The starting design is a 76-residue helical minibinder that lays its first and third helices across a sheet of strands in its target, S-adenosylmethionine decarboxylase proenzyme.

Target sequence: MIVGRHIIAELYGVKEELIAKEEVVRSIVEEVVDKAELTKVGSVYKQFNPHGVTGIVLIAESHVSIHTWPEYGLVNLDIFTCGDTSKVEKAFKLFLEKFKPESYRHYVLDRG

Starting binder: GKEGQALTKETMERLLEILQRAADIADDMTPQQAQEFIKELKEAVEGYKTKLAKQVLAAFIGFIRILLYMAEKANQ

From helix 1, the binder's Met12, Leu16, Leu19 and Gln20 cover the target's Val41 to Val44 and Leu58, while binder Asp27 forms a salt bridge with target Lys46. Helix 3 stretches from the target's Cys82 to its Phe48 and Trp69, setting binder Phe63 over target Gly55. All structures and binding outcomes here are computed predictions, not measurements. Each mutant carries one edit to the reference, the best binder so far.

## Mutant 1: L19M

Problem: Does the L19M mutant bind more tightly than the starting design?

Solution: No, predicted binding is weaker. Both side chains reach from helix 1 to the target's Val44, and binder Gln55 gains a contact with target Arg111. The contacts do not explain the loss, though branched leucine may fit better than flexible methionine.

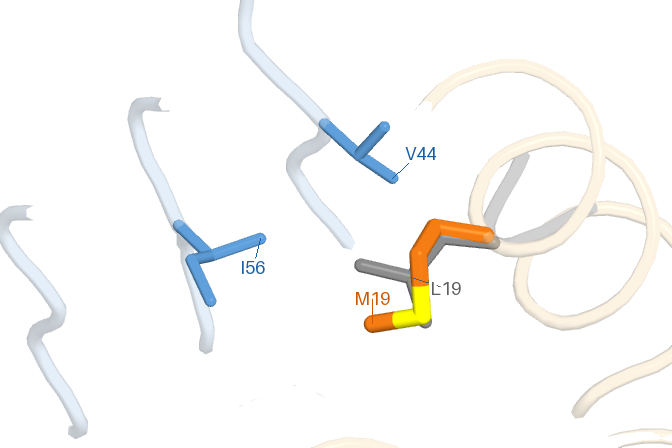
L19M beside target Val44 and Ile56, with the old side chain gray, the new one orange and target residues blue. Throughout, dashed lines are the polar contacts of just the one model drawn; some don't hold up in repeat predictions, and the text doesn't count them.

## Mutant 2: A59W

Problem: Can I make A59W without losing binding?

Solution: No, binding is expected to drop sharply. Alanine in helix 3 rests against the target's His63. Tryptophan also reaches target Ser62 and Phe80, but binder Val56 loses target Leu58, suggesting that the bulky ring props the helix away from the sheet.

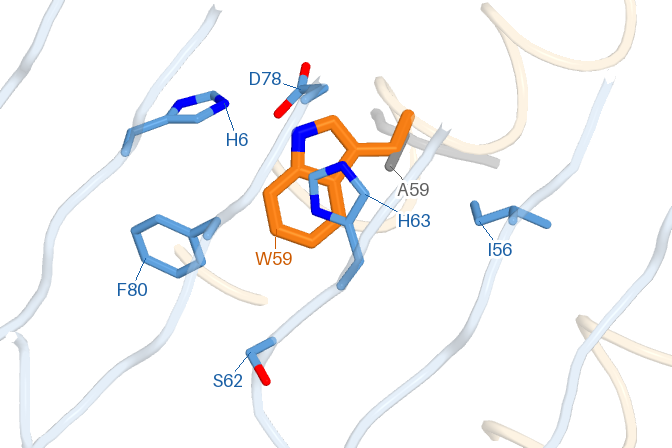
A59W among target residues including Ser62, His63 and Phe80.

## Mutant 3: K51E

Problem: Does K51E weaken binding?

Solution: No, it strengthens predicted binding, and this mutant becomes the reference. Lysine in helix 3 only grazes the target's Val3 and Gly112. Glutamate lies against target Val3 and Arg111 and forms a salt bridge with the arginine, so the charge reversal plausibly turns repulsion into attraction. Binder Gln55 also gains a hydrogen bond to target His6.

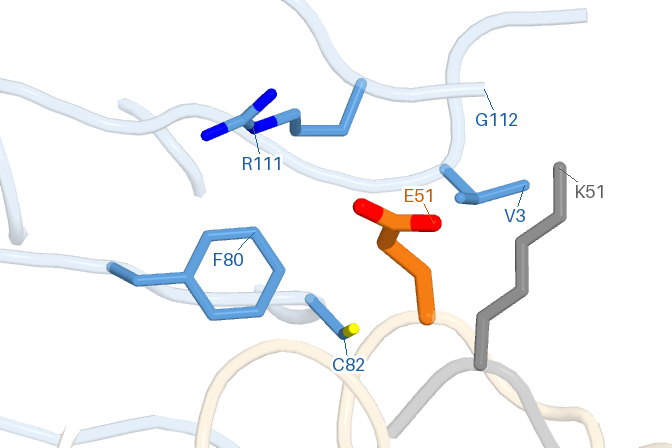
K51E near target Val3, Arg111 and Gly112.

## Mutant 4: M12L

Problem: Is binding gained or reduced with M12L?

Solution: Reduced, in the prediction. Both side chains meet the target's Val41 and Leu58 from helix 1, so the contacts offer no clear cause. Methionine's longer reach may suit this hydrophobic patch.

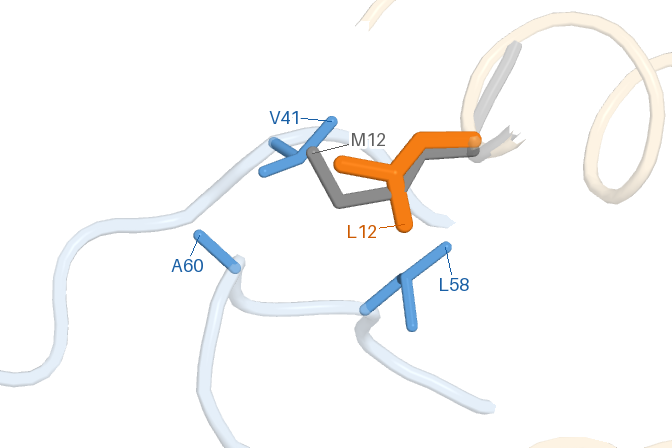
M12L beside target Val41, Leu58 and Ala60.

## Mutant 5: F63S

Problem: Does the F63S mutant bind more tightly than the reference?

Solution: No, modelled binding is far weaker. The phenylalanine in helix 3 covers the target's Val44, Thr54, Gly55 and Ile56, whereas serine hardly reaches the sheet. Glycine leaves room for a ring above it, and serine probably leaves that space unfilled. Binder Glu51 also loses target Val3.

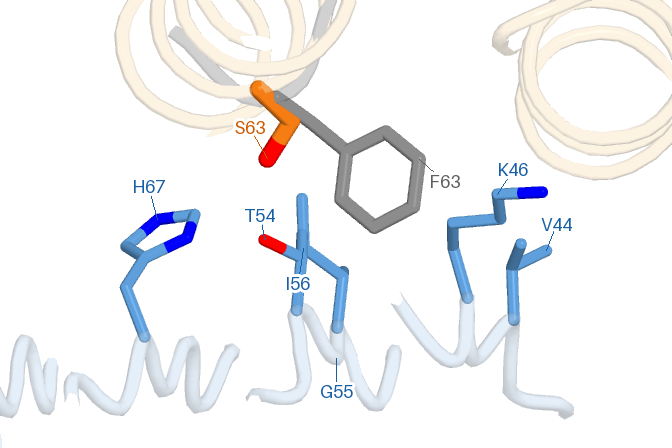
F63S over target Val44, Thr54, Gly55 and Ile56.

## Mutant 6: L52Q

Problem: Can I introduce L52Q without worrying about binding?

Solution: Yes, binding is predicted to improve, and the edit joins K51E in the reference. Leucine in helix 3 contacts the target's Glu61, Phe80 and Cys82. Glutamine keeps the first of these and hydrogen-bonds to the backbone of target Ala60. An amide seems to suit this polar loop, even though binder Gln55 loses its bond to target His6.

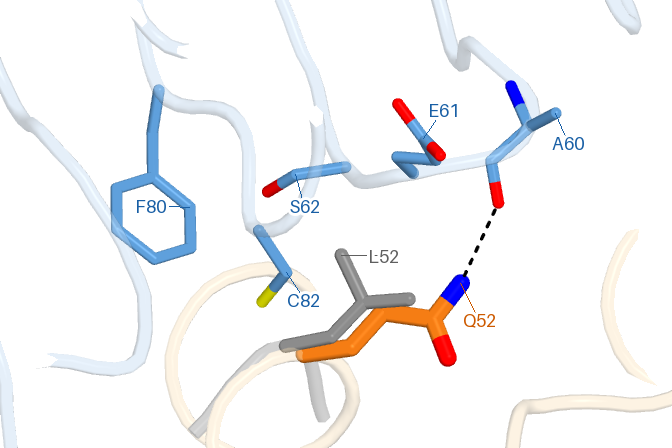
L52Q beside target Ala60, Glu61, Phe80 and Cys82.

## Mutant 7: Q55Y

Problem: Does Q55Y weaken binding?

Solution: Yes, it is predicted to. Glutamine in helix 3 leans on the target's Phe80. Tyrosine keeps that contact and adds packing and a hydrogen bond with target Arg111. These gains leave the decline unexplained, although the rigid ring may be harder to accommodate.

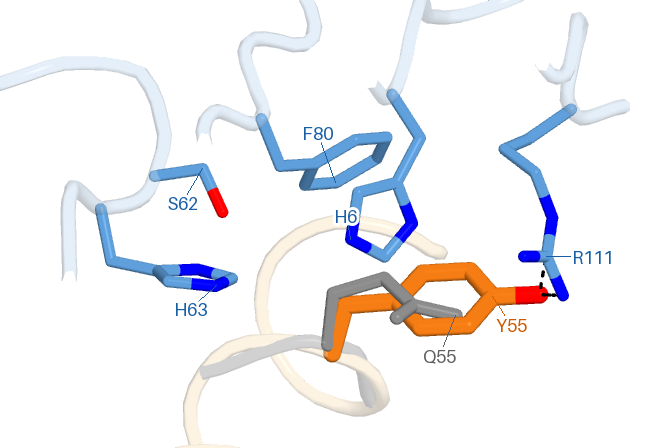
Q55Y near target His6, Phe80 and Arg111.

## Mutant 8: L19Q

Problem: Is binding gained or reduced with L19Q?

Solution: Computed binding is reduced. Glutamine still meets the target's Val44 from helix 1, but brings a polar group to a nonpolar partner. Since hydrophobic methionine also loses here, leucine's shape probably matters too.

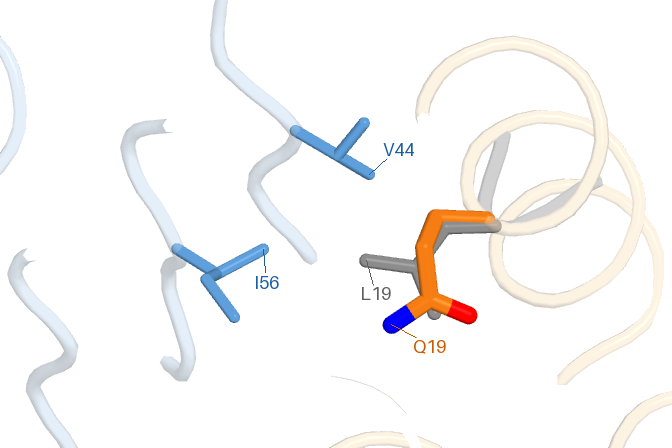
L19Q beside target Val44 and Ile56.

## Mutant 9: I66H

Problem: Does the I66H mutant hold the target more tightly than the reference?

Solution: No, predicted binding is essentially unchanged, so isoleucine stays. From helix 3 it touches the target's Phe48, Thr54 and His67. Histidine retains these, reaches target Trp69 and hydrogen-bonds to target Thr54. The cost of stripping water from a polar ring may cancel the benefit.

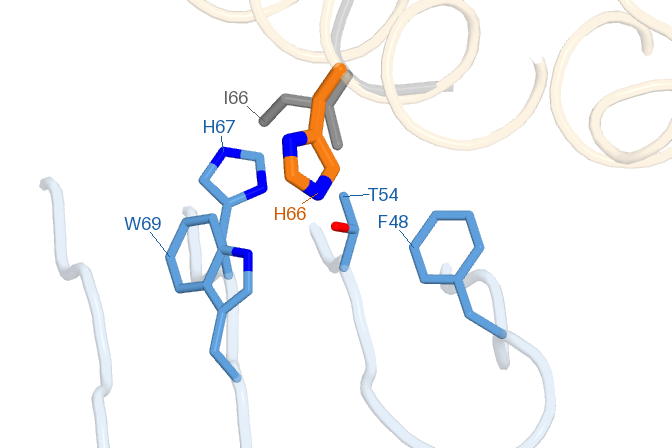
I66H among target Phe48, Thr54, His67 and Trp69.

## Mutant 10: F60S

Problem: Can I make F60S without sacrificing binding?

Solution: Yes, binding is expected to improve, and the reference now includes F60S. Phenylalanine in helix 3 presses on the target's Ile56 and Leu58, while serine only brushes the former. New contacts form elsewhere: binder Met12, Leu15 and Gln52 meet target Ile59, Leu58 and Cys82, respectively. Removing the ring may let both helices settle more snugly.

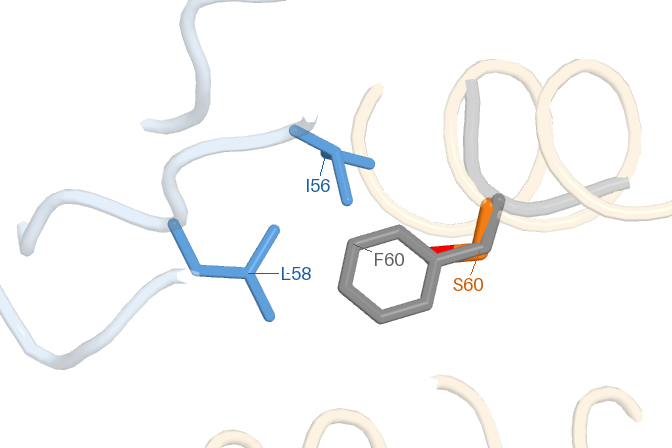
F60S beside target Ile56 and Leu58.

## Mutant 11: E13M

Problem: Does E13M weaken binding?

Solution: No, modelled binding looks unaffected, and the reference stands. Either side chain only skims the target's Val41 from helix 1, probably too lightly for a hydrophobic replacement to help.

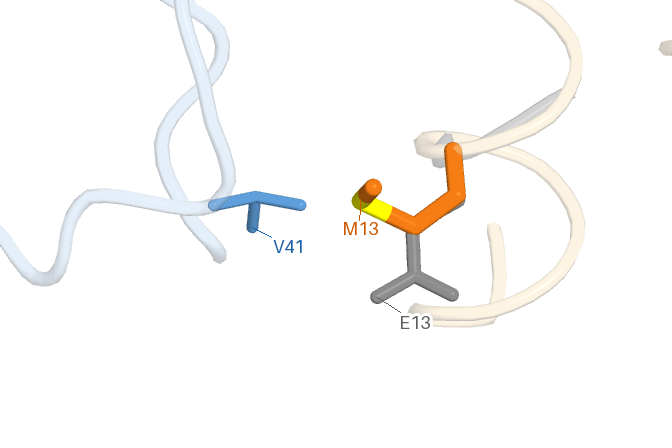
E13M near target Val41.

## Mutant 12: A23V

Problem: Is binding gained or reduced with A23V?

Solution: Neither, by prediction, so alanine remains. It sits in helix 1, just short of firm contact with the target's Val44, Tyr45 and Lys46. Valine closes the gap to target Val44 and Lys46, but binder Leu19 loses target Ile56, perhaps an even trade.

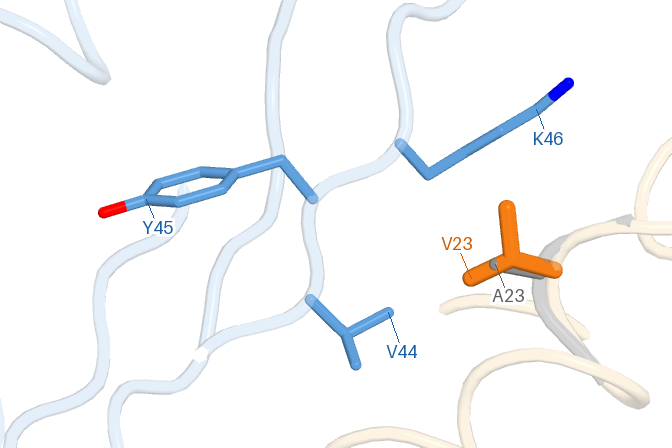
A23V facing target Val44, Tyr45 and Lys46.

## Mutant 13: Q35K

Problem: Does the Q35K mutant bind more tightly than the reference?

Solution: No, computed binding is about the same, and the edit is not kept. This position lies in helix 2, where neither side chain makes lasting contact with the target, so the added charge presumably has no partner there.

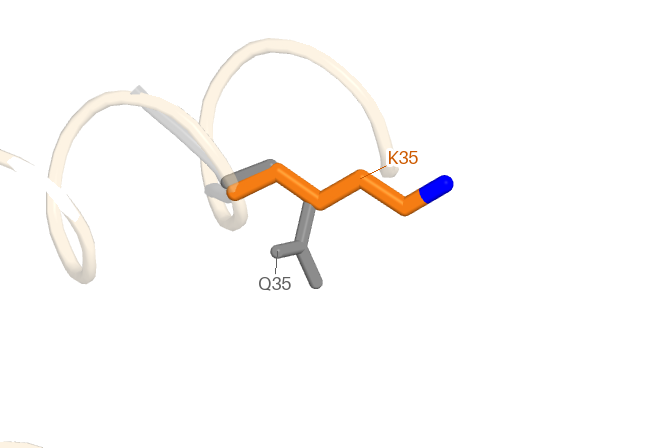
Q35K, with no target residue close enough to draw.

## Mutant 14: L16F

Problem: Can I use L16F without losing binding?

Solution: No, predicted binding falls steeply. Leucine in helix 1 spans the target's Val41, Gly42, Ser43 and Leu58. Phenylalanine gives up target Val41 and Leu58 and shifts toward Val44. Binder Met12, Leu15 and Leu19 also lose target Ile59, Leu58 and Val44, respectively, suggesting that the ring unseats much of the helix.

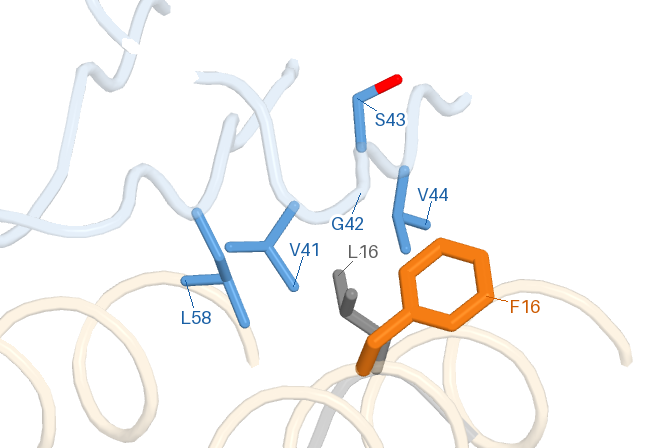
L16F beside target Val41 to Val44 and Leu58.

## Mutant 15: I66T

Problem: Does I66T weaken binding?

Solution: No, it looks unaffected in the prediction, and the reference keeps isoleucine. Threonine has a similar branched shape and preserves the helix 3 contacts with target Thr54 and His67. Together with I66H, this suggests a site tolerant of polar groups.

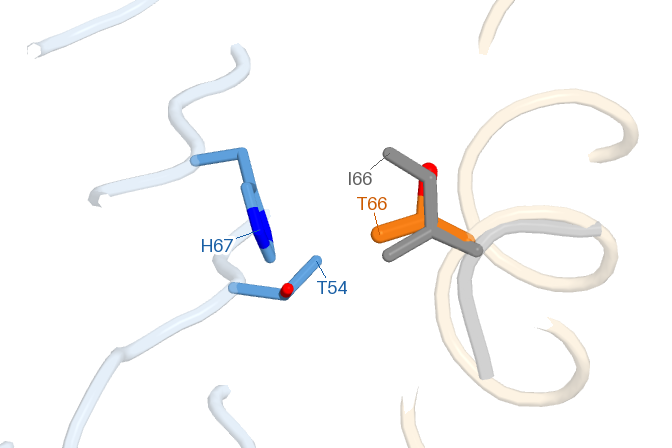
I66T beside target Thr54 and His67.

## Mutant 16: K9R

Problem: Is binding gained or reduced with K9R?

Solution: Neither; modelled binding is essentially unchanged, so lysine stays. Arginine turns a glancing contact between helix 1 and target Val41 into a firmer one. The charge is the same, and extra packing at this edge apparently adds little.

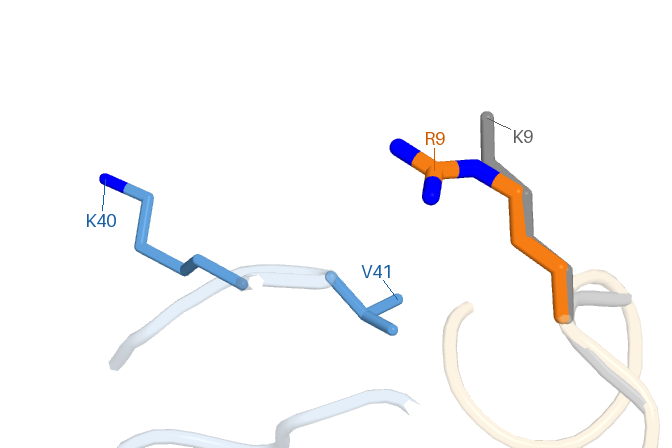
K9R near target Lys40 and Val41.

## Mutant 17: V56I

Problem: Does the V56I mutant bind more tightly than the reference?

Solution: No, predicted binding stays level, and valine is retained. Both side chains contact the target's Leu58 and Ser62 from helix 3. Binder Glu51 gains target Phe80 and recovers its salt bridge to target Arg111, which the current reference lacks. Binder Met12 loses target Ile59, however, possibly offsetting this.

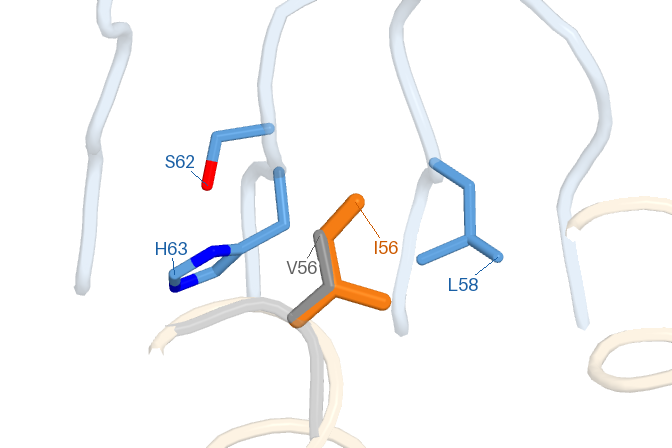
V56I beside target Leu58, Ser62 and His63.

## Mutant 18: E13D

Problem: Can I make E13D without worrying about binding?

Solution: Yes, binding is expected to hold steady, though the reference keeps glutamate. The shorter acid likewise scarcely reaches target Val41. As with E13M, this helix 1 position appears to contribute little.

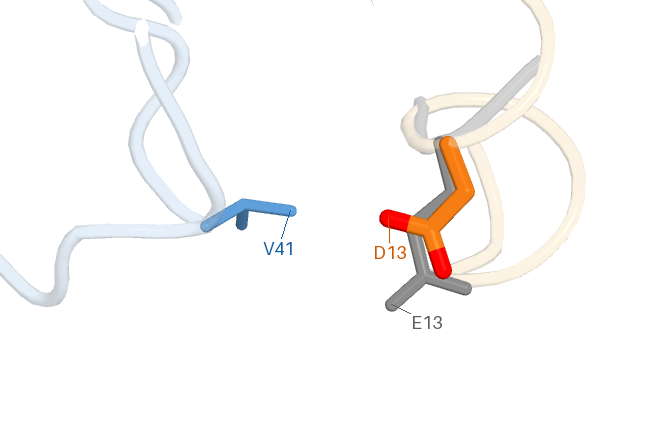
E13D near target Val41.

## Mutant 19: A23L

Problem: Does A23L weaken binding?

Solution: Yes, predicted binding falls. Leucine rests on the target's Tyr45 and Lys46, which alanine only grazes, but binder Leu19 and Gln20 lose target Ile56 and Val44, respectively. Binder Glu51 regains its salt bridge to target Arg111, evidently without compensating. Since valine is tolerated, leucine may exceed the room under helix 1.

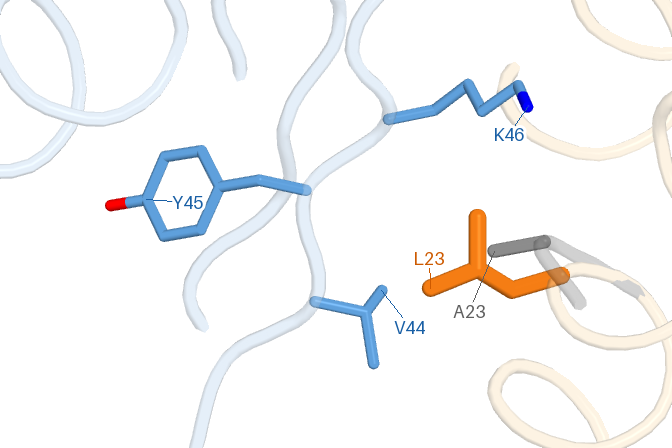
A23L facing target Val44, Tyr45 and Lys46.

## What the target wants

The best design carries K51E, L52Q and F60S. It is predicted to bind far better than the start, with a confidently modelled interface.

Final binder: GKEGQALTKETMERLLEILQRAADIADDMTPQQAQEFIKELKEAVEGYKTEQAKQVLAASIGFIRILLYMAEKANQ

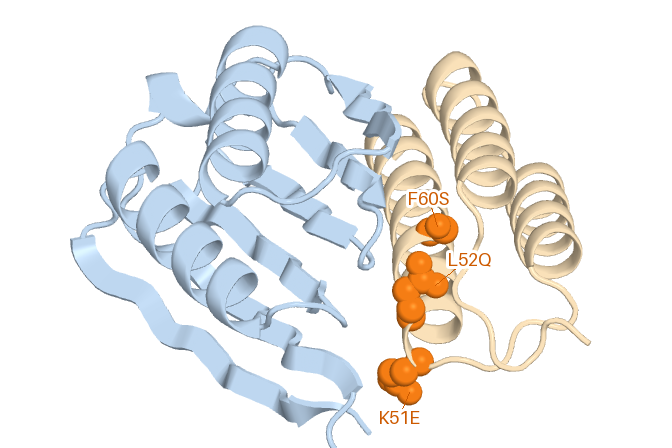
The whole final complex, with the target pale blue, the binder pale orange and the side chains changed by K51E, L52Q and F60S as orange spheres.

The predictions favor a closely fitted hydrophobic core: an aromatic ring at binder position 63 over target Gly55 and Ile56, with methionine at 12 and leucines at 16 and 19 covering target Val41, Val44 and Leu58. Beside that core they favor polar partners, namely glutamate at binder position 51 near target Arg111 and glutamine at 52 bonding to the backbone of target Ala60. Binder Asp27, Leu67 and Met70 also make contacts but are untested.

Small side chains are preferred at binder positions 59 and 60, while 9, 13, 35, 56 and 66 tolerate the replacements tried without improving. The predictions argue against shrinking binder Phe63 to serine, against assuming that leucine and methionine are interchangeable at 12 or 19, and against bulky replacements at 16, 23, 55 or 59, where added contacts come with weaker modelled binding.